Mutating a nanobody against a Bacteroidota CHRD domain-containing protein

The target was a CHRD domain-containing protein from Bacteroidota.

Target sequence: MHKNFLLLPLLALLLAFTACEKEEYTISEPESQSFKTNDLAKAHKTKDRYVADLMSLNNSGVMGQAILTLEDGMLTVHIEASGMVPNVAHAQHIHGHTDSPRASVCPPPAADTNDDGMISVAEGVPFYGGILLALTPFPVADADGNIDYTNTFEYTGDLGQLQKRVIVLHGGNFDGEFIPSLPVACGKISVKK

Starting nanobody, numbered sequentially along the chain: EVQLVESGGGLVQAGGSLRLSCAASGFIPRRNIFTWYRQAPGKEREWVAAITGRGKTAYADSVKGRFTISRDNSKNTVYLQMNSLKPEDTAVYYCNVWIILSDLGAKQYWGQGTQVTVSS

In silico complex, binder last:
Amino acid sequence: MHKNFLLLPLLALLLAFTACEKEEYTISEPESQSFKTNDLAKAHKTKDRYVADLMSLNNSGVMGQAILTLEDGMLTVHIEASGMVPNVAHAQHIHGHTDSPRASVCPPPAADTNDDGMISVAEGVPFYGGILLALTPFPVADADGNIDYTNTFEYTGDLGQLQKRVIVLHGGNFDGEFIPSLPVACGKISVKK
Amino acid sequence: EVQLVESGGGLVQAGGSLRLSCAASGFIPRRNIFTWYRQAPGKEREWVAAITGRGKTAYADSVKGRFTISRDNSKNTVYLQMNSLKPEDTAVYYCNVWIILSDLGAKQYWGQGTQVTVSS
Repeated sequence: MHKNFLLLPLLALLLAFTACEKEEYTISEPESQSFKTNDLAKAHKTKDRYVADLMSLNNSGVMGQAILTLEDGMLTVHIEASGMVPNVAHAQHIHGHTDSPRASVCPPPAADTNDDGMISVAEGVPFYGGILLALTPFPVADADGNIDYTNTFEYTGDLGQLQKRVIVLHGGNFDGEFIPSLPVACGKISVKK
Repeated sequence: EVQLVESGGGLVQAGGSLRLSCAASGFIPRRNIFTWYRQAPGKEREWVAAITGRGKTAYADSVKGRFTISRDNSKNTVYLQMNSLKPEDTAVYYCNVWIILSDLGAKQYWGQGTQVTVSS
């Protein structure tokens, strides 16, 4: 009697502990007031136009351009790209670092930590940072692999200075399989005019 | 829990050299990226160099040819050899490690920083 009751609770407890630690996506956030102050001060500059030239990642052949307009607290994002896998939706995000005031960069080829021939989302995070804004609804590429996307978002403090951020497009083929998360293009946002 | 401790900072004249160390404690899984950042007074932290668990490296353009990142996995230590130092290299240098948990998951740790001062 006693032995049967002890086995069930112990097994359930072990499964709960082992499952939680291996799948966590974490960006460390320092407690820094200067970080918040710097982001807010720089985000309030009067410049209202930005551009990102989207260059291929993972040999995807994807190329494009984003134009961003910030006006009256609203951010309009226009993305045109070619070389996308046709007839599927492609995730796209603004990425950045929020744990310290630093600029994102696009991942170098060295970011492929396991030499499998691709840079995964997680391998890109040390360079482009976490997701700050999902650019929804995610566009469906047309039959020729093109997207022409526009939407408007509330500009929040987490975005901070846009010129410190990058845009990443996702969804590509690798080894004959479509991988929805695969980073296929990256571009650093820079001030226009 | 992973902890990173930087050392080897100090005062050096322009044209000189320094070697920074980042000693890690705790288990570092094989899929990892160590990165050096630096932060000059009144400026934001900037990326300097990266090295993976398999020894692949990348450098910021401002330090290419002058800085070399390396690692000794038996000591859990990453090094930054800084040659031909310039006054604009003056900064607090921070070590960072990203542990790649899966294709979608990663976790990072920071060191406390070490001061490098390059006098003209």

All structures and effects on binding described here were computed predictions, not measurements.

The first candidate carried G105S in CDR3, where the glycine had only grazed the target's Y25 and A122. It was predicted to bind far worse, and the starting design remained the parent sequence. No reliable complex emerged, and the glycine's slight contacts did not explain why.

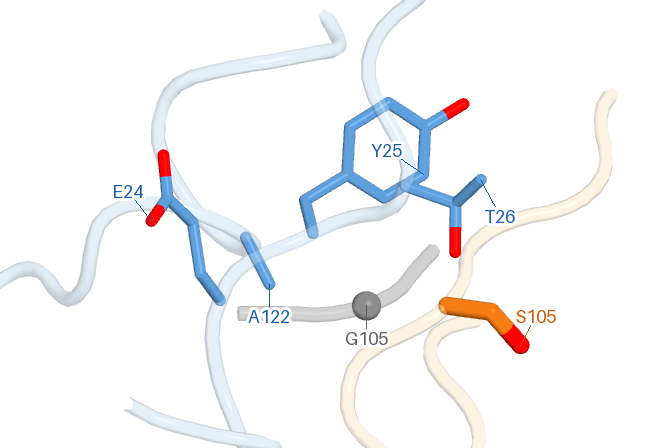
G105S near the target's E24, Y25, T26 and A122, with the old side chain gray, the new one orange and target residues blue. Dashes in these pictures mark polar contacts in a single prediction; the text goes by what most predictions agree on, which may be fewer bonds.

W98L replaced a CDR3 tryptophan that lay against the target's V125 and P126. Predicted affinity was much lower, and the mutation was dropped. The model could not place the nanobody with confidence. Leucine is hydrophobic too, but probably could not cover this nonpolar stretch of helix as the broad indole ring had.

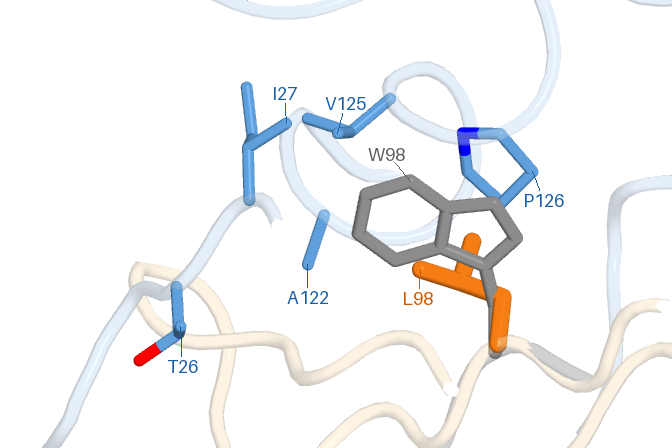
W98L near the target's A122, V125 and P126.

D103R reversed the charge of a CDR3 residue that rested on the target's S120 and made a backbone hydrogen bond with A122. This candidate came out ahead in the prediction and became the parent sequence. Arginine kept both interactions and also reached the target's M118. Its long aliphatic stem may have packed against methionine in a way that the short aspartate could not.

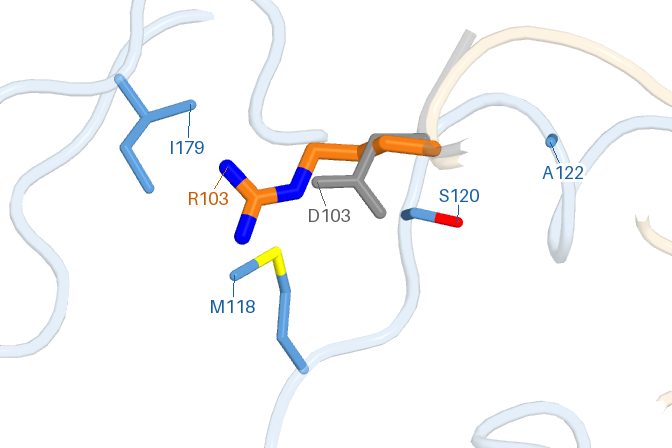
D103R near the target's M118, S120, A122 and I179.

In CDR2, K56I removed a lysine that touched the target's A110 and formed a salt bridge with D115. The candidate was predicted to bind far worse and was discarded. Its position on the target became uncertain, plausibly because isoleucine offered no charge to pair with the aspartate.

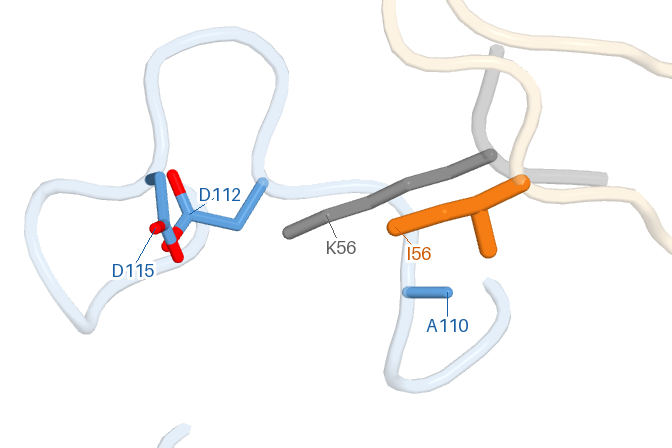
K56I near the target's A110, D112 and D115.

A58F enlarged a CDR2 alanine that sat against the target's P108. It fell well behind the parent sequence in the prediction and was not kept. No convincing binding mode was found. Where a methyl group already reached the proline, there was probably no room for a phenyl ring.

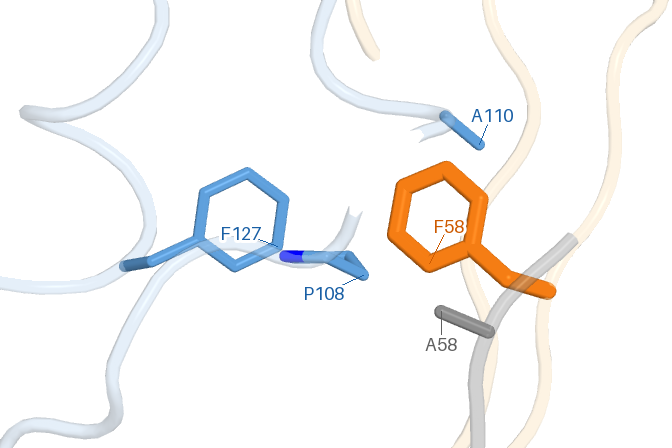
A58F near the target's P108, A110 and F127.

The next candidate combined N32A+T52S+R54H+W98F. The binder's N32 and T52 had brushed the target's T113, with T52 also near A110. Its R54 had hydrogen-bonded to the T113 backbone, lain along N114 and D115 and formed a salt bridge with the latter, while W98 covered V125 and P126. Predicted affinity was far lower, so the parent sequence stood. The complex was poorly defined. Losing the arginine's charge and shrinking the tryptophan were both plausible causes, but they could not be separated.

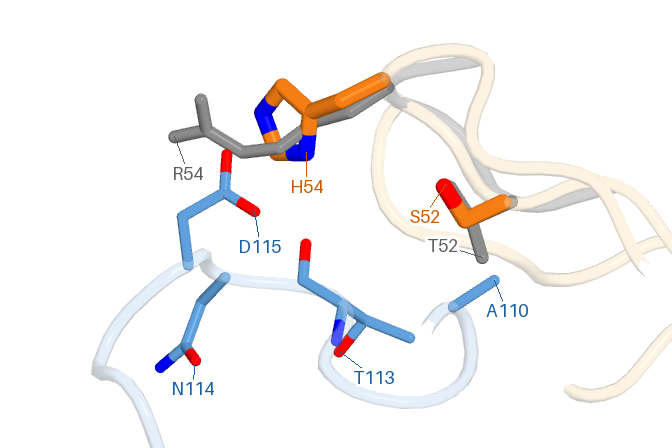
R54H and T52S near the target's A110, T113, N114 and D115.

A50F+T57M+W98M+I100Y altered CDR2 and CDR3 together. On the target, A50 had contacted F127, T57 had skimmed A110, W98 had covered V125 and P126, and I100 had leaned on A122 and E123. The combination was predicted to bind much worse and was set aside. It gave no dependable structure of the complex. The new aromatic rings may have crowded the interface, or the tryptophan may have been missed.

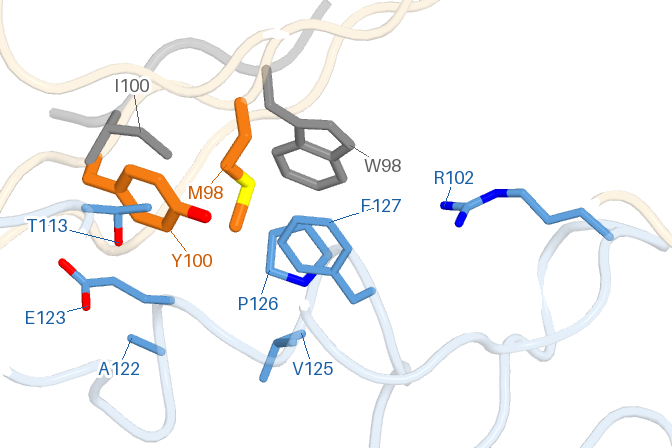
I100Y and W98M near the target's A122, E123, V125, P126 and F127.

G105S was then tried on the parent sequence containing R103, in which the glycine made only faint contact with the target's A122. This time predicted affinity was higher, and the serine was carried forward. It lay lightly against the target's E24, Y25, T26 and A122, contacts too slight to explain the gain. Since the same mutation had fared badly with D103 present, its effect seemed to depend on the rest of the loop.

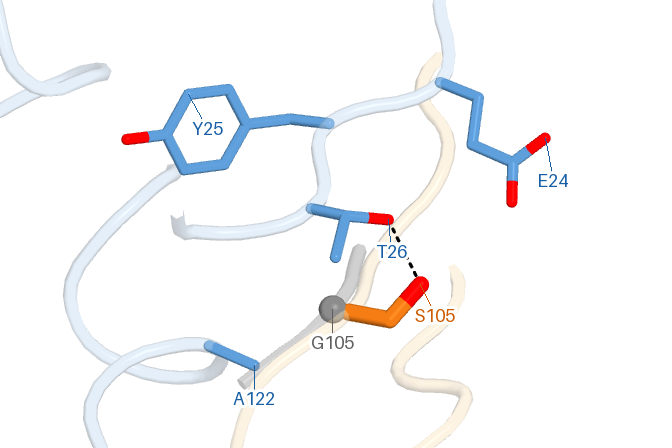
G105S near the target's E24, Y25, T26 and A122.

W98V+R103F+L104N+K107L rewrote much of CDR3. The tryptophan had touched the target's Y25, V125 and P126, and the arginine M118, S120 and A122. The leucine had rested on V121 and shared a backbone hydrogen bond with I27, and the lysine had lain against E24. The candidate came out far behind in the prediction and was rejected. It had no well-defined placement. Reduced hydrophobic packing at positions 98 and 104 may have contributed, although no single mutation could be blamed.

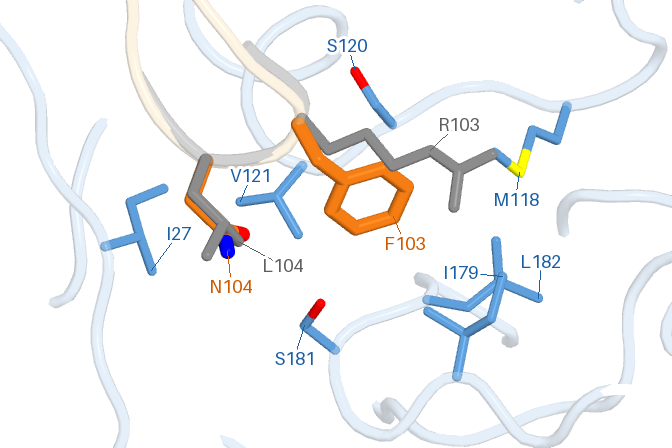
R103F and L104N near the target's I27, M118, S120 and V121.

In R30S+A50V+L104M+K107R, the first mutation removed a CDR1 arginine with no lasting target contact. The others changed the binder residues that met the target's F127 (A50), I27 and V121 (L104), and E24 (K107). This candidate was predicted to bind better and became the parent sequence. S30 remained clear of the target, and V50 stayed on F127. M104 kept the leucine's interactions and added packing against I27, while R107 formed a salt bridge with E24. Fuller nonpolar contact and the new charge pair could each have helped, but none was tested alone.

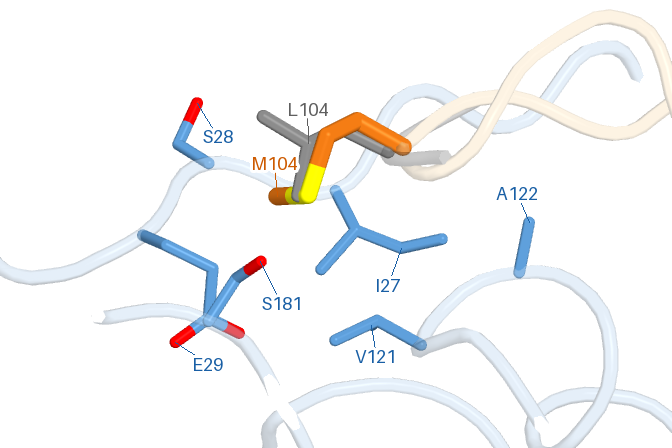
L104M near the target's I27, V121 and S181.

M104V shortened the side chain that now lay against the target's I27 and V121. Predicted affinity was about the same, and methionine was retained. Valine lost that packing but kept the backbone hydrogen bond with I27, and the binder's R103 gained one with V121. Main-chain bonding may have made up for the smaller side chain.

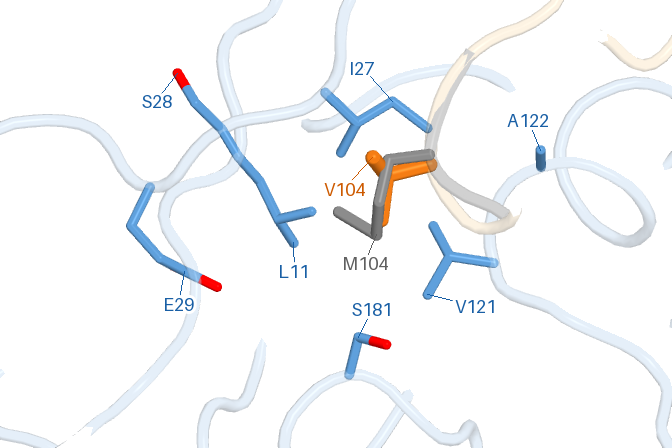
M104V near the target's I27, V121 and A122.

I33S placed a small polar residue in CDR1, where isoleucine had nestled against the target's T113 and F127. The candidate was predicted to bind far worse and was abandoned. The model no longer settled on a binding mode. Serine probably left a gap beside the phenylalanine ring that the branched hydrocarbon had filled.

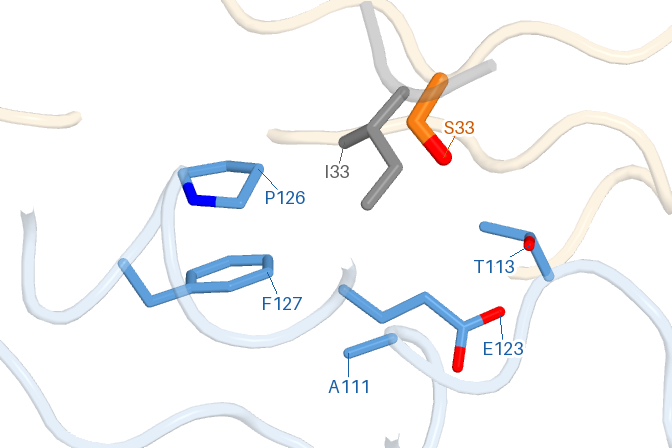
I33S near the target's A111, T113 and F127.

T52S, now on its own, took a methyl group from a CDR2 threonine in contact with the target's T113. It came out ahead in the prediction and joined the parent sequence. The serine only grazed the target's A110, but the binder's I33 gained contact with A111. Less bulk may have let the neighboring CDR1 settle closer. The result also suggested that T52S had not caused the earlier combination's poor showing, although the background differed.

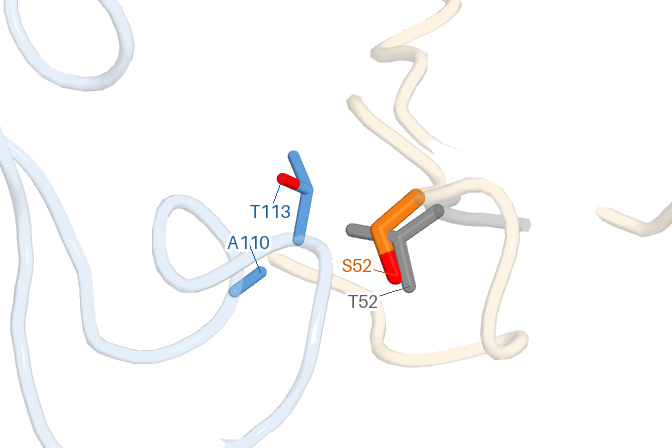
T52S near the target's A110 and T113.

S105K lengthened a CDR3 residue that sat at the fringe of the target's T26 and A122. The candidate drew about level in the prediction, so serine stayed. Lysine reached the target's E24 and formed a salt bridge. An exposed charge pair can gain little over contact with water, which may explain the lack of benefit.

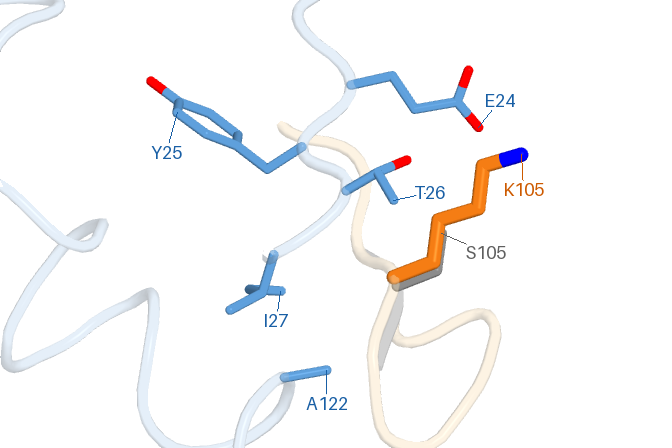
S105K near the target's E24, T26 and A122.

R54K+K56G+S102F+Q108L changed both CDR2 residues that formed salt bridges with the target's D115, and which also touched N114 (R54) and A110 (K56). In CDR3, S102 had brushed the target's A122, and Q108 had hydrogen-bonded to D99. Predicted affinity was much lower, and the parent sequence was unchanged. K54 still touched D115, but both salt bridges were gone, and G56 and F102 hardly met the target. L108 gave up D99 for packing on Y25 and a backbone hydrogen bond with E23. The lost polar interactions, taken together, probably outweighed these additions.

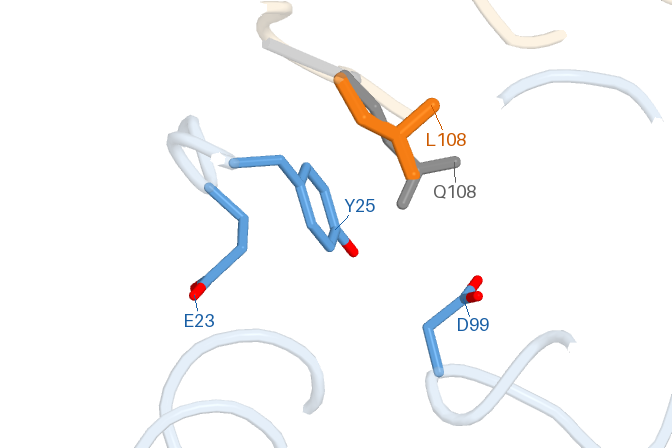
Q108L near the target's E23, Y25 and D99.

A106R replaced a CDR3 alanine that had only marginal contact with the target's A122. It was predicted to bind far worse and was not adopted. The complex could not be modelled reliably. Arginine may have crowded the target helix or disturbed the loop, though the alanine's contacts gave little evidence for either.

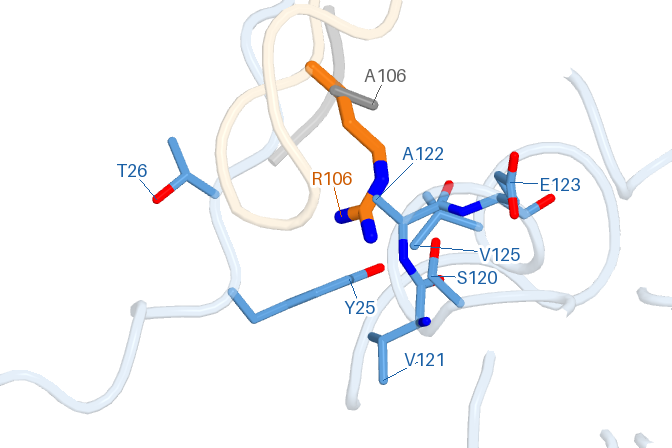
A106R near the target's Y25, V121, A122 and E123.

R31W exchanged a CDR1 arginine that hydrogen-bonded to the target's T113, lay along N114 and formed a salt bridge with E123. This candidate came out behind in the prediction, and arginine was kept. Tryptophan preserved only the N114 contact, while the binder's R54 lost its own contact with that residue. A neutral ring apparently could not replace arginine's polar interactions.

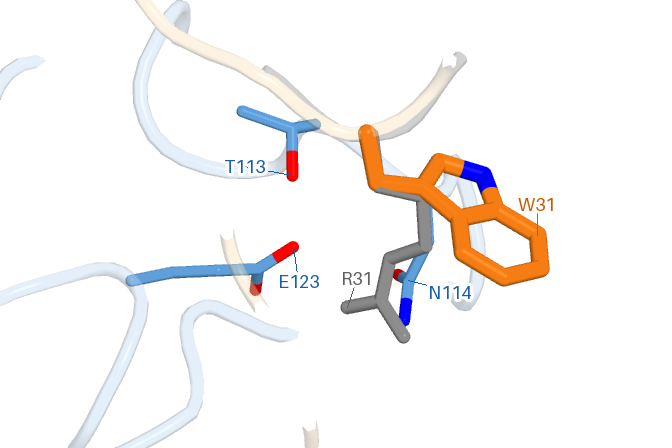
R31W near the target's T113, N114 and E123.

The best design overall carried R30S+A50V+T52S+D103R+L104M+G105S+K107R. It was predicted to bind far better than the starting nanobody, with a confidently modelled interface.

Final sequence: EVQLVESGGGLVQAGGSLRLSCAASGFIPSRNIFTWYRQAPGKEREWVAVISGRGKTAYADSVKGRFTISRDNSKNTVYLQMNSLKPEDTAVYYCNVWIILSRMSARQYWGQGTQVTVSS

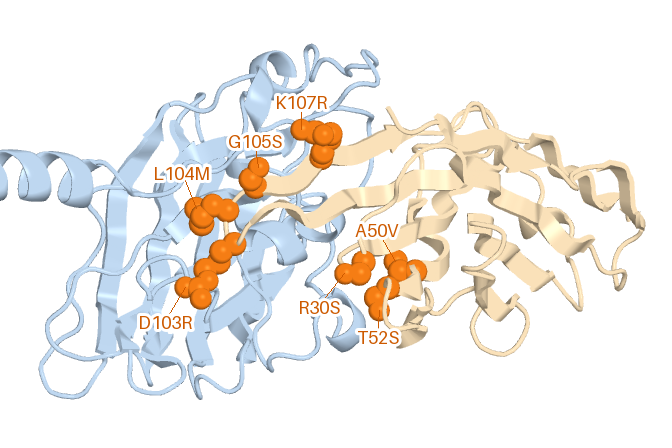
The whole final complex, with the target pale blue, the binder pale orange and side chains that differ from the start as orange spheres.

The predictions favored hydrophobic cover for the target's helical V125, P126 and F127. The binder's W98 covered the first two, and every candidate that replaced it fell far behind. I33, W47 and V50 gathered around F127, and I100 lay on A122 and E123. Around this core, the target's acidic residues favored positive partners: R31 for E123, and R54 and K56 for D115. Beyond the positions tested, the binder's Y37, E44, R45 and W110 met the target's D99, P101, R102 and K164, with Q108 also bonding to D99.

In CDR3, the predictions preferred arginine to aspartate at position 103, beside the target's M118, and accepted leucine, methionine or valine at 104. Serine or lysine served at 105 with R103 present. The contacts with the target's E24 and I27 seen along the way were not among those of the final interface, making them less certain goals. Small side chains were favored at binder positions 52, 58 and 106. The changes to avoid, by these predictions, were adding bulk at 58 or 106, shrinking I33 or W98, and removing the charges that faced D115 and E123.